Client: The site includes the very first residue of the target, a methionine that the nanobody holds by both packing and a backbone hydrogen bond. The target is a bacterial addiction module toxin of the RelE/StbE family.

Target sequence: MPWGVKLKTGAAKAINKLDKPVRDRIKTFLAQLAEQDNPRINGKALQGKLSAYWRYRVGDYRLICQIQDDELIVLVVELGHRKDVYRDKH

Starting nanobody: QVQLQESGGGLVQPGGSLRLSCAASGSISSDDSLGWYRQPPGKQREWVATIIQEDFDIYADSVKGRFAISRDNAKNTVYLQMNDLKPEDTAVYYCNARKGRANSWGQGTQVTVSS

Modelled complex:
């Protein structure tokens, strides 16, 4: 895999609480993301002070990741339902 | 630098099971990614499974539901439980540790699935 994956504790806990089919879909997405030479291709950059962060859509959920080019790491920062994550926190 | 040593390979019948072990020496944190790759005869090395932290495991589609990766941080060891083995699982299996950009590889252990 060209990229490593790391998760913040809160993101890992949130993913592990999902129903198995949804959890598995997110895990598959992260594996596919880490296999790409450029993990930004299917994501959208956040704006302003969050421009180091990228957003990805997986079904009804959204992942916010920090792309760490120096370490070749995709750090999963947050998981949320698409209706709620971006209105309250960003 | 991390040194990795695989064990547990061998000859097994289709439908059988094997458990691979990878002992790590040196500095491995719970945040490092540990994983397994394999190289089938005449093919390129392909990713099999990765465990991140203690309990976030991801798998290649070809092994999902049959293989299980786990780690024992107290023993500094990662495992690959391989169930329902098929002839196409025949390969040299390599342990991998990733710390940032740095990759460390074991020497490999042969798994052969044949009647």
């Amino acid at each position: 895999m060209p990229w490593g994956v790391k998760l913040k504790t809160g993101a890992a806990k949130a993913i592990n609480k999902l129903d198995k089919p949804v959890r598995d879909r997110i895990k598959t997405f992260l594996a596919q993301l880490a296999e790409q030479d450029n993990p930004r291709i299917n994501g959208k950059a956040l704006q302003g002070k969050l421009s180091a962060y990228w957003r990805y859509r997986v079904g009804d959920y959204r992942l916010i990741c920090q792309i760490q080019d120096d370490e070749l790491i995709v750090l999963v920062v947050e998981l949320g339902h698409r209706k709620d994550v971006y209105r309250d926190k960003h | 630098q991390v040194q990795l040593q695989e064990s547990g390979g061998g000859l097994v019948q289709p439908g059988g099971s094997l458990r691979l072990s990878c002992a790590a020496s040196g500095s491995i944190s719970s945040d490092d990614s540990l994983g397994w790759y394999r190289q089938p005869p005449g093919k390129q090395r392909e990713w099999v499974a990765t465990i991140i932290q203690e309990d976030f495991d991801i798998y290649a589609d070809s092994v999902k539901g049959r293989f299980a990766i786990s780690r024992d941080n107290a023993k500094n060891t990662v495992y690959l439980q391989m169930n329902d083995l098929k002839p196409e699982d025949t390969a040299v299996y390599y342990c991998n540790a990733r710390k940032g950009r740095a990759n460390s590889w074991g020497q490999g252990t042969q798994v052969t699935v044949s009647s």

How do they meet?

Consultant: Numbering sequentially along each chain, the binder's framework residues Y37 and W47 meet that methionine, M1. CDR2 lies against the target's V5, L7, I15, K27, L30 and A31, while CDR3 reaches its N-terminus and D69 to L72. All structures and binding effects here are predictions, and none is a measurement.

Client: What happens with F56->W and D57->G in the binder's CDR2?

Consultant: That design is predicted to bind much more weakly than the start. F56 sits among the target's L7, I15, K27 and L30, and D57 forms a salt bridge with K27. The variant cannot be placed reliably. Tryptophan may be too bulky, and glycine removes the charge, but their effects are not separated.

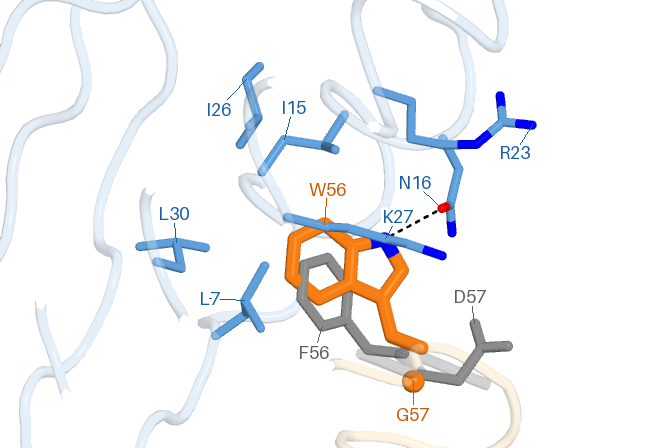
F56->W and D57->G near the target's L7, I15, K27 and L30, with old side chains gray, new ones orange and target residues blue. Each close-up shows one of several predicted models, with close polar atoms joined by dashes; the text counts only contacts that most of the models share.

Client: And D31->N in CDR1 with G100->L in CDR3?

Consultant: The calculation strongly disfavors them. Originally D31 only grazes the target's K6, and G100 its E71 and I73. Such light contacts do not explain why the variant lacks a dependable pose, though the loop may need glycine's small size or flexibility.

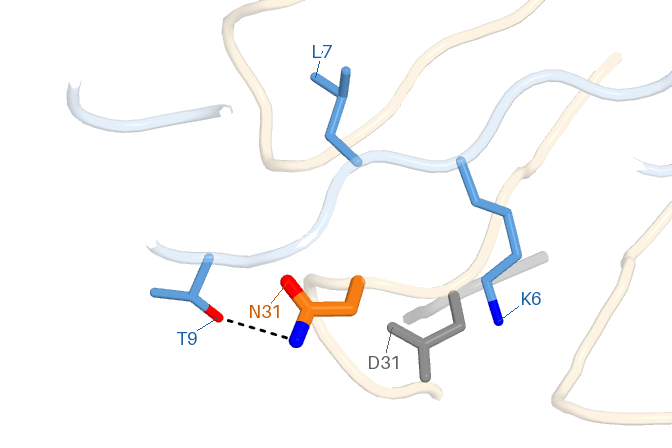
D31->N beside the target's K6, L7 and T9.

Client: How about I52->L with F56->G, both in CDR2?

Consultant: Much weaker binding is predicted, with no clear docking arrangement. I52 rests on the target's strand residues V5 and L7, where leucine would present a different shape. Glycine at 56 removes a whole ring from a largely hydrophobic patch, a plausible cost, although either edit could contribute.

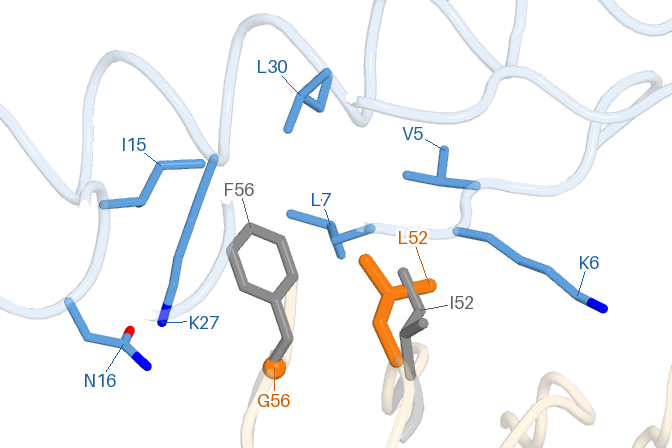
I52->L and F56->G, laid onto the earlier pose, near the target's V5, L7, I15 and L30.

Client: What does R98->K do in CDR3?

Consultant: It is computed to be highly unfavorable. R98 hydrogen-bonds to the backbone of the target's M1, P2 and L72 and lies against W3 and G4. With lysine, the placement becomes uncertain. The charge is kept, so the likely loss is arginine's flat guanidinium group, which can reach several backbone carbonyls at once.

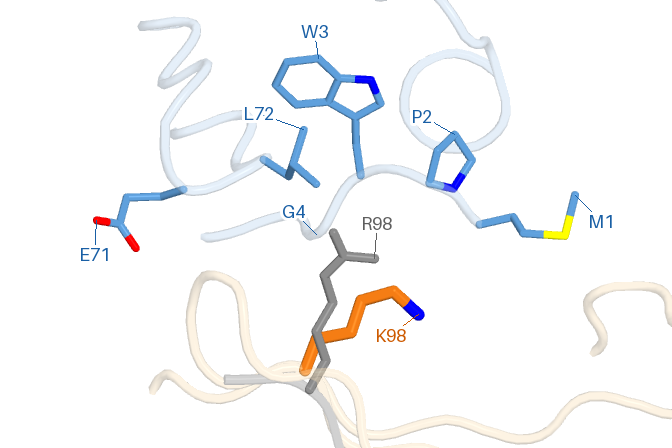
R98->K among the target's M1, P2, W3, G4 and L72.

Client: And G100->V alone?

Consultant: This design is predicted to bind far more weakly. Glycine merely brushes the target's E71 and I73, yet valine leaves no trustworthy pose. A branched side chain may crowd the target or distort the loop carrying the binder's R98 and R101.

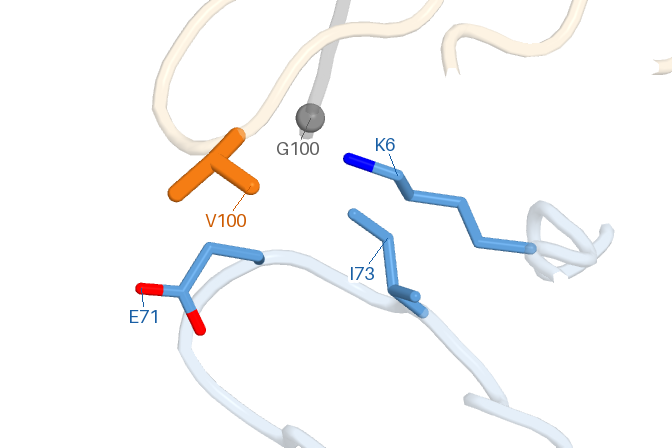
G100->V near the target's K6, E71 and I73.

Client: What about D57->Y with R101->V?

Consultant: The pair is disfavored by the calculation, though less severely than the earlier edits. In CDR3, R101 hydrogen-bonds to the backbone of the target's D69 and D70, lies along D70 to L72, and pairs backbone to backbone with E71. Valine lacks that reach, and tyrosine cannot keep the salt bridge to the target's K27. Either could matter, and the new contacts are uncertain.

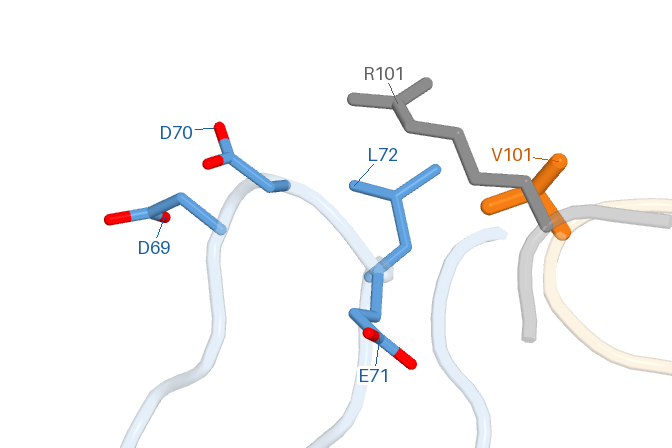
R101->V beside the target's D69, D70, E71 and L72.

Client: Suppose G100->V comes with R101->W?

Consultant: Predicted binding is much weaker, and the complex is poorly defined. Tryptophan gives up arginine's positive charge beside the target's acidic D69 to E71. Since G100->V is already costly alone, tryptophan's share is unknown.

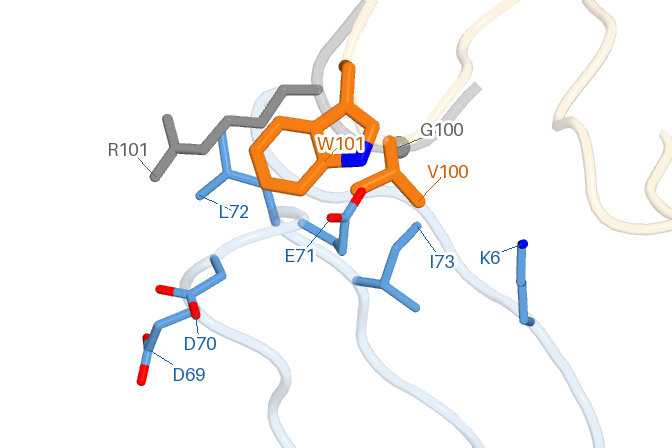
G100->V and R101->W, laid onto the earlier pose, near the target's K6 and D69 to I73.

Client: How do I52->V and, in CDR3, A102->T fare?

Consultant: This design is predicted to bind much more tightly and becomes the current lead, carrying both edits forward. Valine keeps isoleucine's contacts with the target's V5 and L7, while neither residue at 102 touches the target steadily. The contacts do not explain the gain. An easier fit at 52 or a steadier CDR3 is possible.

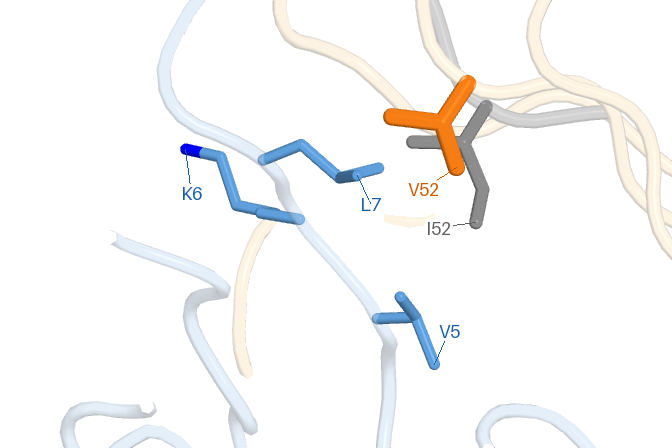
I52->V against the target's V5, K6 and L7.

Client: From that lead, what does I58->R do in CDR2?

Consultant: It is strongly disfavored by the calculation. I58 nestles against the target's helix at K27 and A31, whereas the arginine variant has no settled placement. A long, positive side chain probably suits neither the nonpolar contact nor the nearby lysine.

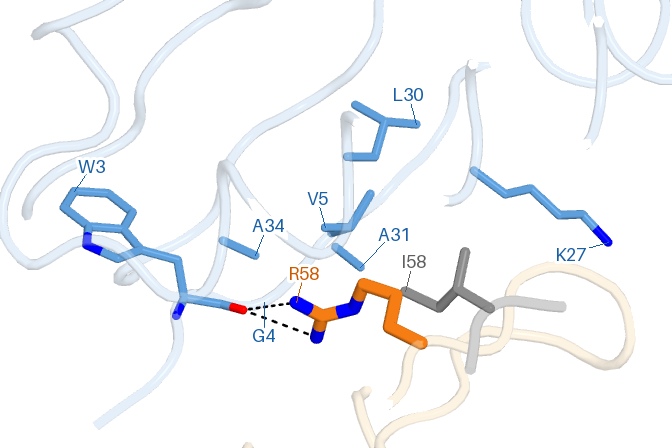
I58->R near the target's V5, K27, L30 and A31.

Client: And F56->W with R101->F?

Consultant: Together they are computed to be very unfavorable. In the current lead, F56 contacts the target's L7, A12, I15, K27 and L30. A larger ring may fit poorly there, and phenylalanine at 101 cannot make arginine's side-chain hydrogen bonds. Without a reliable pose, both explanations stay tentative.

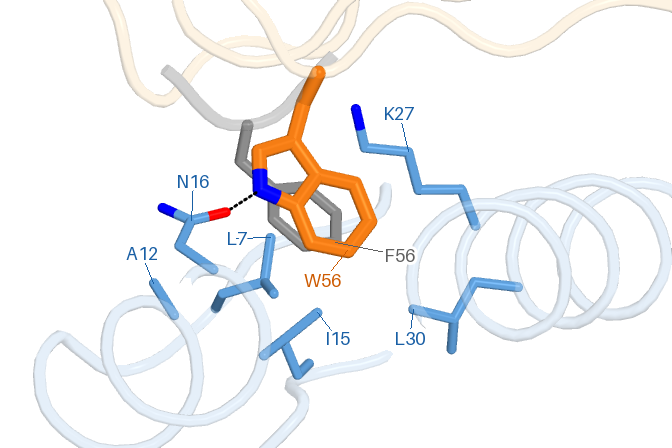
F56->W among the target's L7, A12, I15, K27 and L30.

Client: What about D31->G and D57->G?

Consultant: The design is predicted to bind far more weakly than the current lead. Position 31 skims the target's K6 either way. Position 57 loses a salt bridge and a backbone hydrogen bond with the target's K27, keeping only a faint contact. That looks the likelier cause, though either glycine could also loosen its loop.

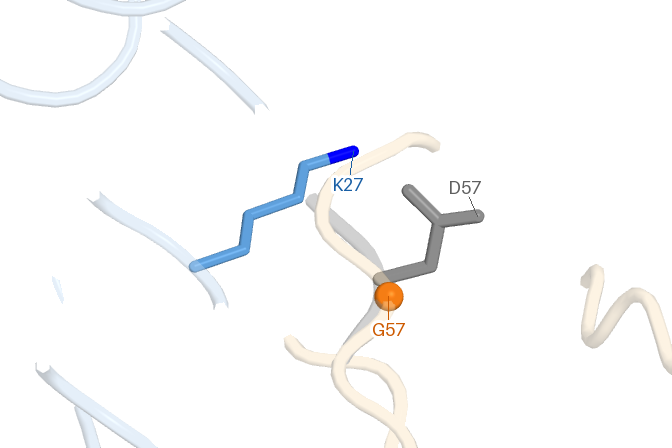
D57->G beside the target's K27.

Client: What comes of E54->F in CDR2?

Consultant: It is favored by the calculation and joins the current lead. Glutamate has no lasting target contact, while phenylalanine settles against the target's helix at T9 and A12. Covering these small side chains apparently outweighs two losses elsewhere: V52's packing against the target's L7, and R101's backbone pairing with its E71.

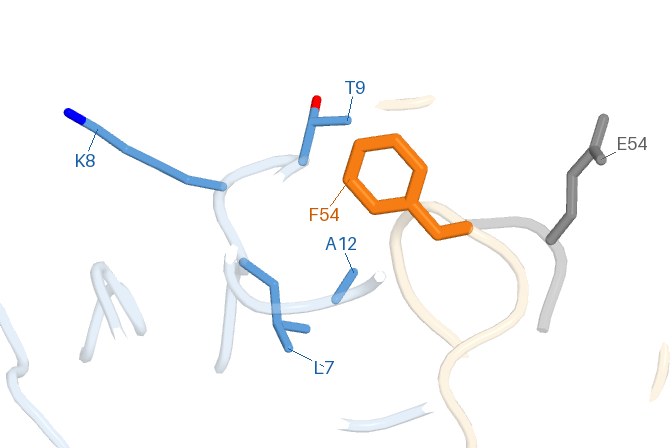
E54->F near the target's L7, K8, T9 and A12.

Client: And S30->E in CDR1 with K99->D in CDR3?

Consultant: Much weaker binding is predicted. Neither position engages the target steadily before or after, although the binder's D57 loses its backbone hydrogen bond with the target's K27. The contacts explain little. Added negative charge might disturb the loops or repel the target's acidic stretch.

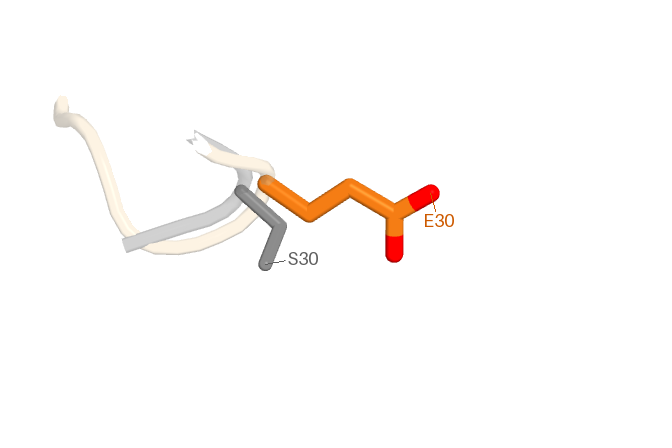
S30->E, with no target residue close enough to be drawn.

Client: How about Q53->E with I58->E?

Consultant: The calculation heavily disfavors this design and gives it no convincing pose. In the current lead, Q53 leans on the target's K6, and I58 on K27 and A31. Nearby lysines do not guarantee that glutamate will suit, and partly burying a charge at 58 may cost more than pairing repays.

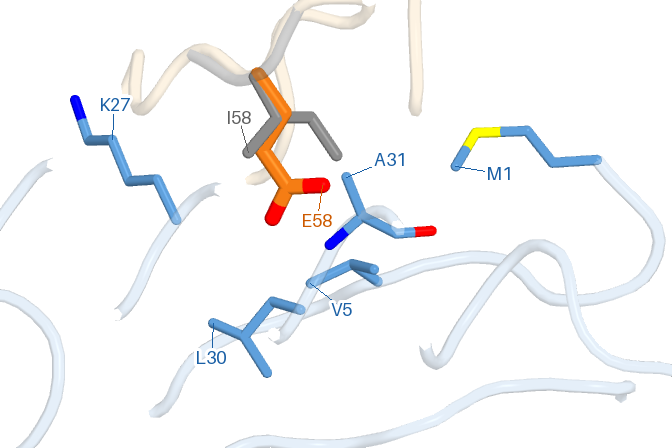
I58->E, laid onto the earlier pose, near the target's V5, K27, L30 and A31.

Client: What do V52->D and I58->L give?

Consultant: Predicted binding is about the same, so the current lead stays. V52 now only grazes the target's V5 and L7, which may be why aspartate, brushing L7, is tolerated. Leucine at 58 stays nonpolar, keeping the target's K27 and trading A31 for V5. Elsewhere, F54 gains the target's L7 and R101 regains its backbone bond with E71, while Y37 and D57 lose hydrogen bonds with the target's M1 and K27. These changes may cancel.

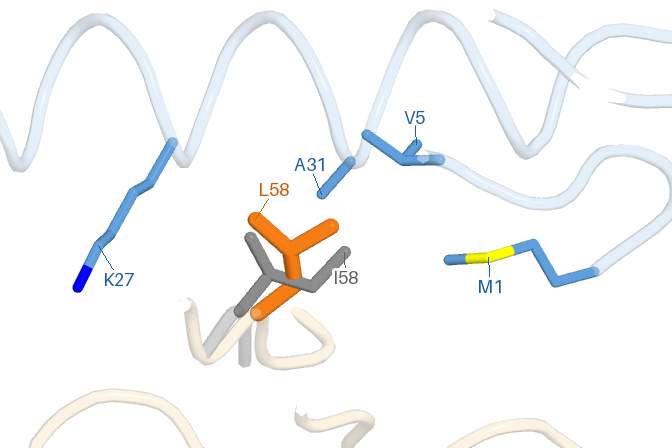
I58->L near the target's M1, V5, K27 and A31.

Client: And G100->D with R101->L?

Consultant: That pair is computed to be strongly unfavorable. D100 makes no steady contact, and L101 touches only the target's E71, without arginine's hydrogen bonds to D69 and D70. The binder shifts, and its R98 loses hold of the target's M1, P2 and W3, suggesting that these CDR3 residues work as a unit.

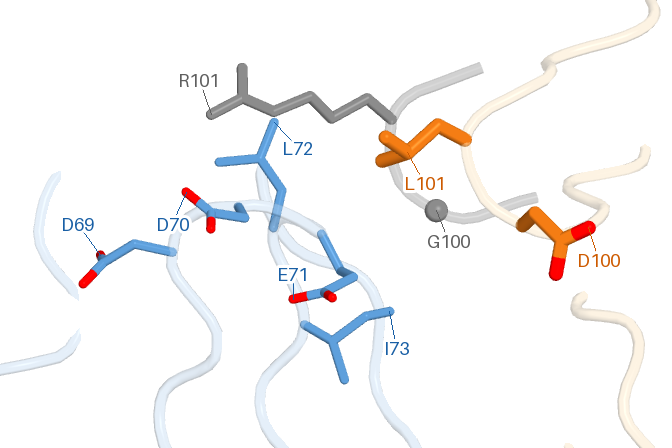
G100->D and R101->L beside the target's D69 to I73.

Client: Which design is best overall?

Consultant: The one carrying I52->V, E54->F and A102->T. It is predicted to bind much more tightly than the start, with a confidently modelled interface.

Final sequence: QVQLQESGGGLVQPGGSLRLSCAASGSISSDDSLGWYRQPPGKQREWVATIVQFDFDIYADSVKGRFAISRDNAKNTVYLQMNDLKPEDTAVYYCNARKGRTNSWGQGTQVTVSS

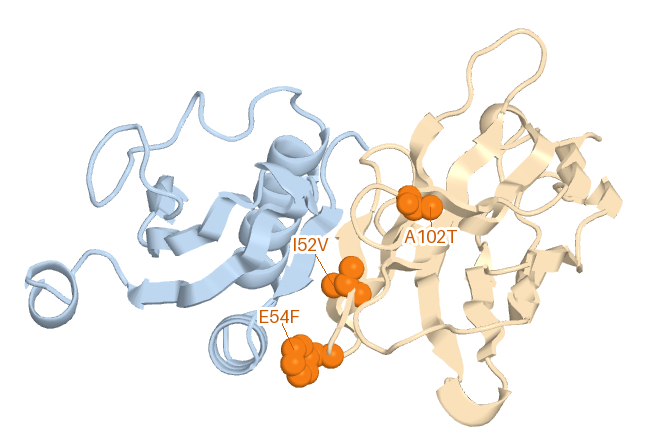
The whole final complex, with the target pale blue, the binder pale orange and the side chains that differ from the start as orange spheres.

Client: So what does this target want from a binder?

Consultant: In CDR3, the predictions favor arginines that hydrogen-bond to the target's backbone: R98 at M1, P2 and L72, and R101 at D69 and D70, with glycine kept at 100. In CDR2, they favor F56 in the hydrophobic patch, D57 paired with the target's K27, an aliphatic residue at 58, and F54 over the target's T9 and A12. The evidence for 56, 57 and 101 comes only from paired edits, and V52 and T102 are likewise favored as a pair. The framework's Y37, W47 and K64 add contacts, but no edit probes them.

The clearest things to avoid are lysine at 98, valine at 100 and arginine at 58. Designs that resize F56, replace D57 or R101, or add acidic pairs at 30 and 99 or at 53 and 58 are also predicted to bind more weakly.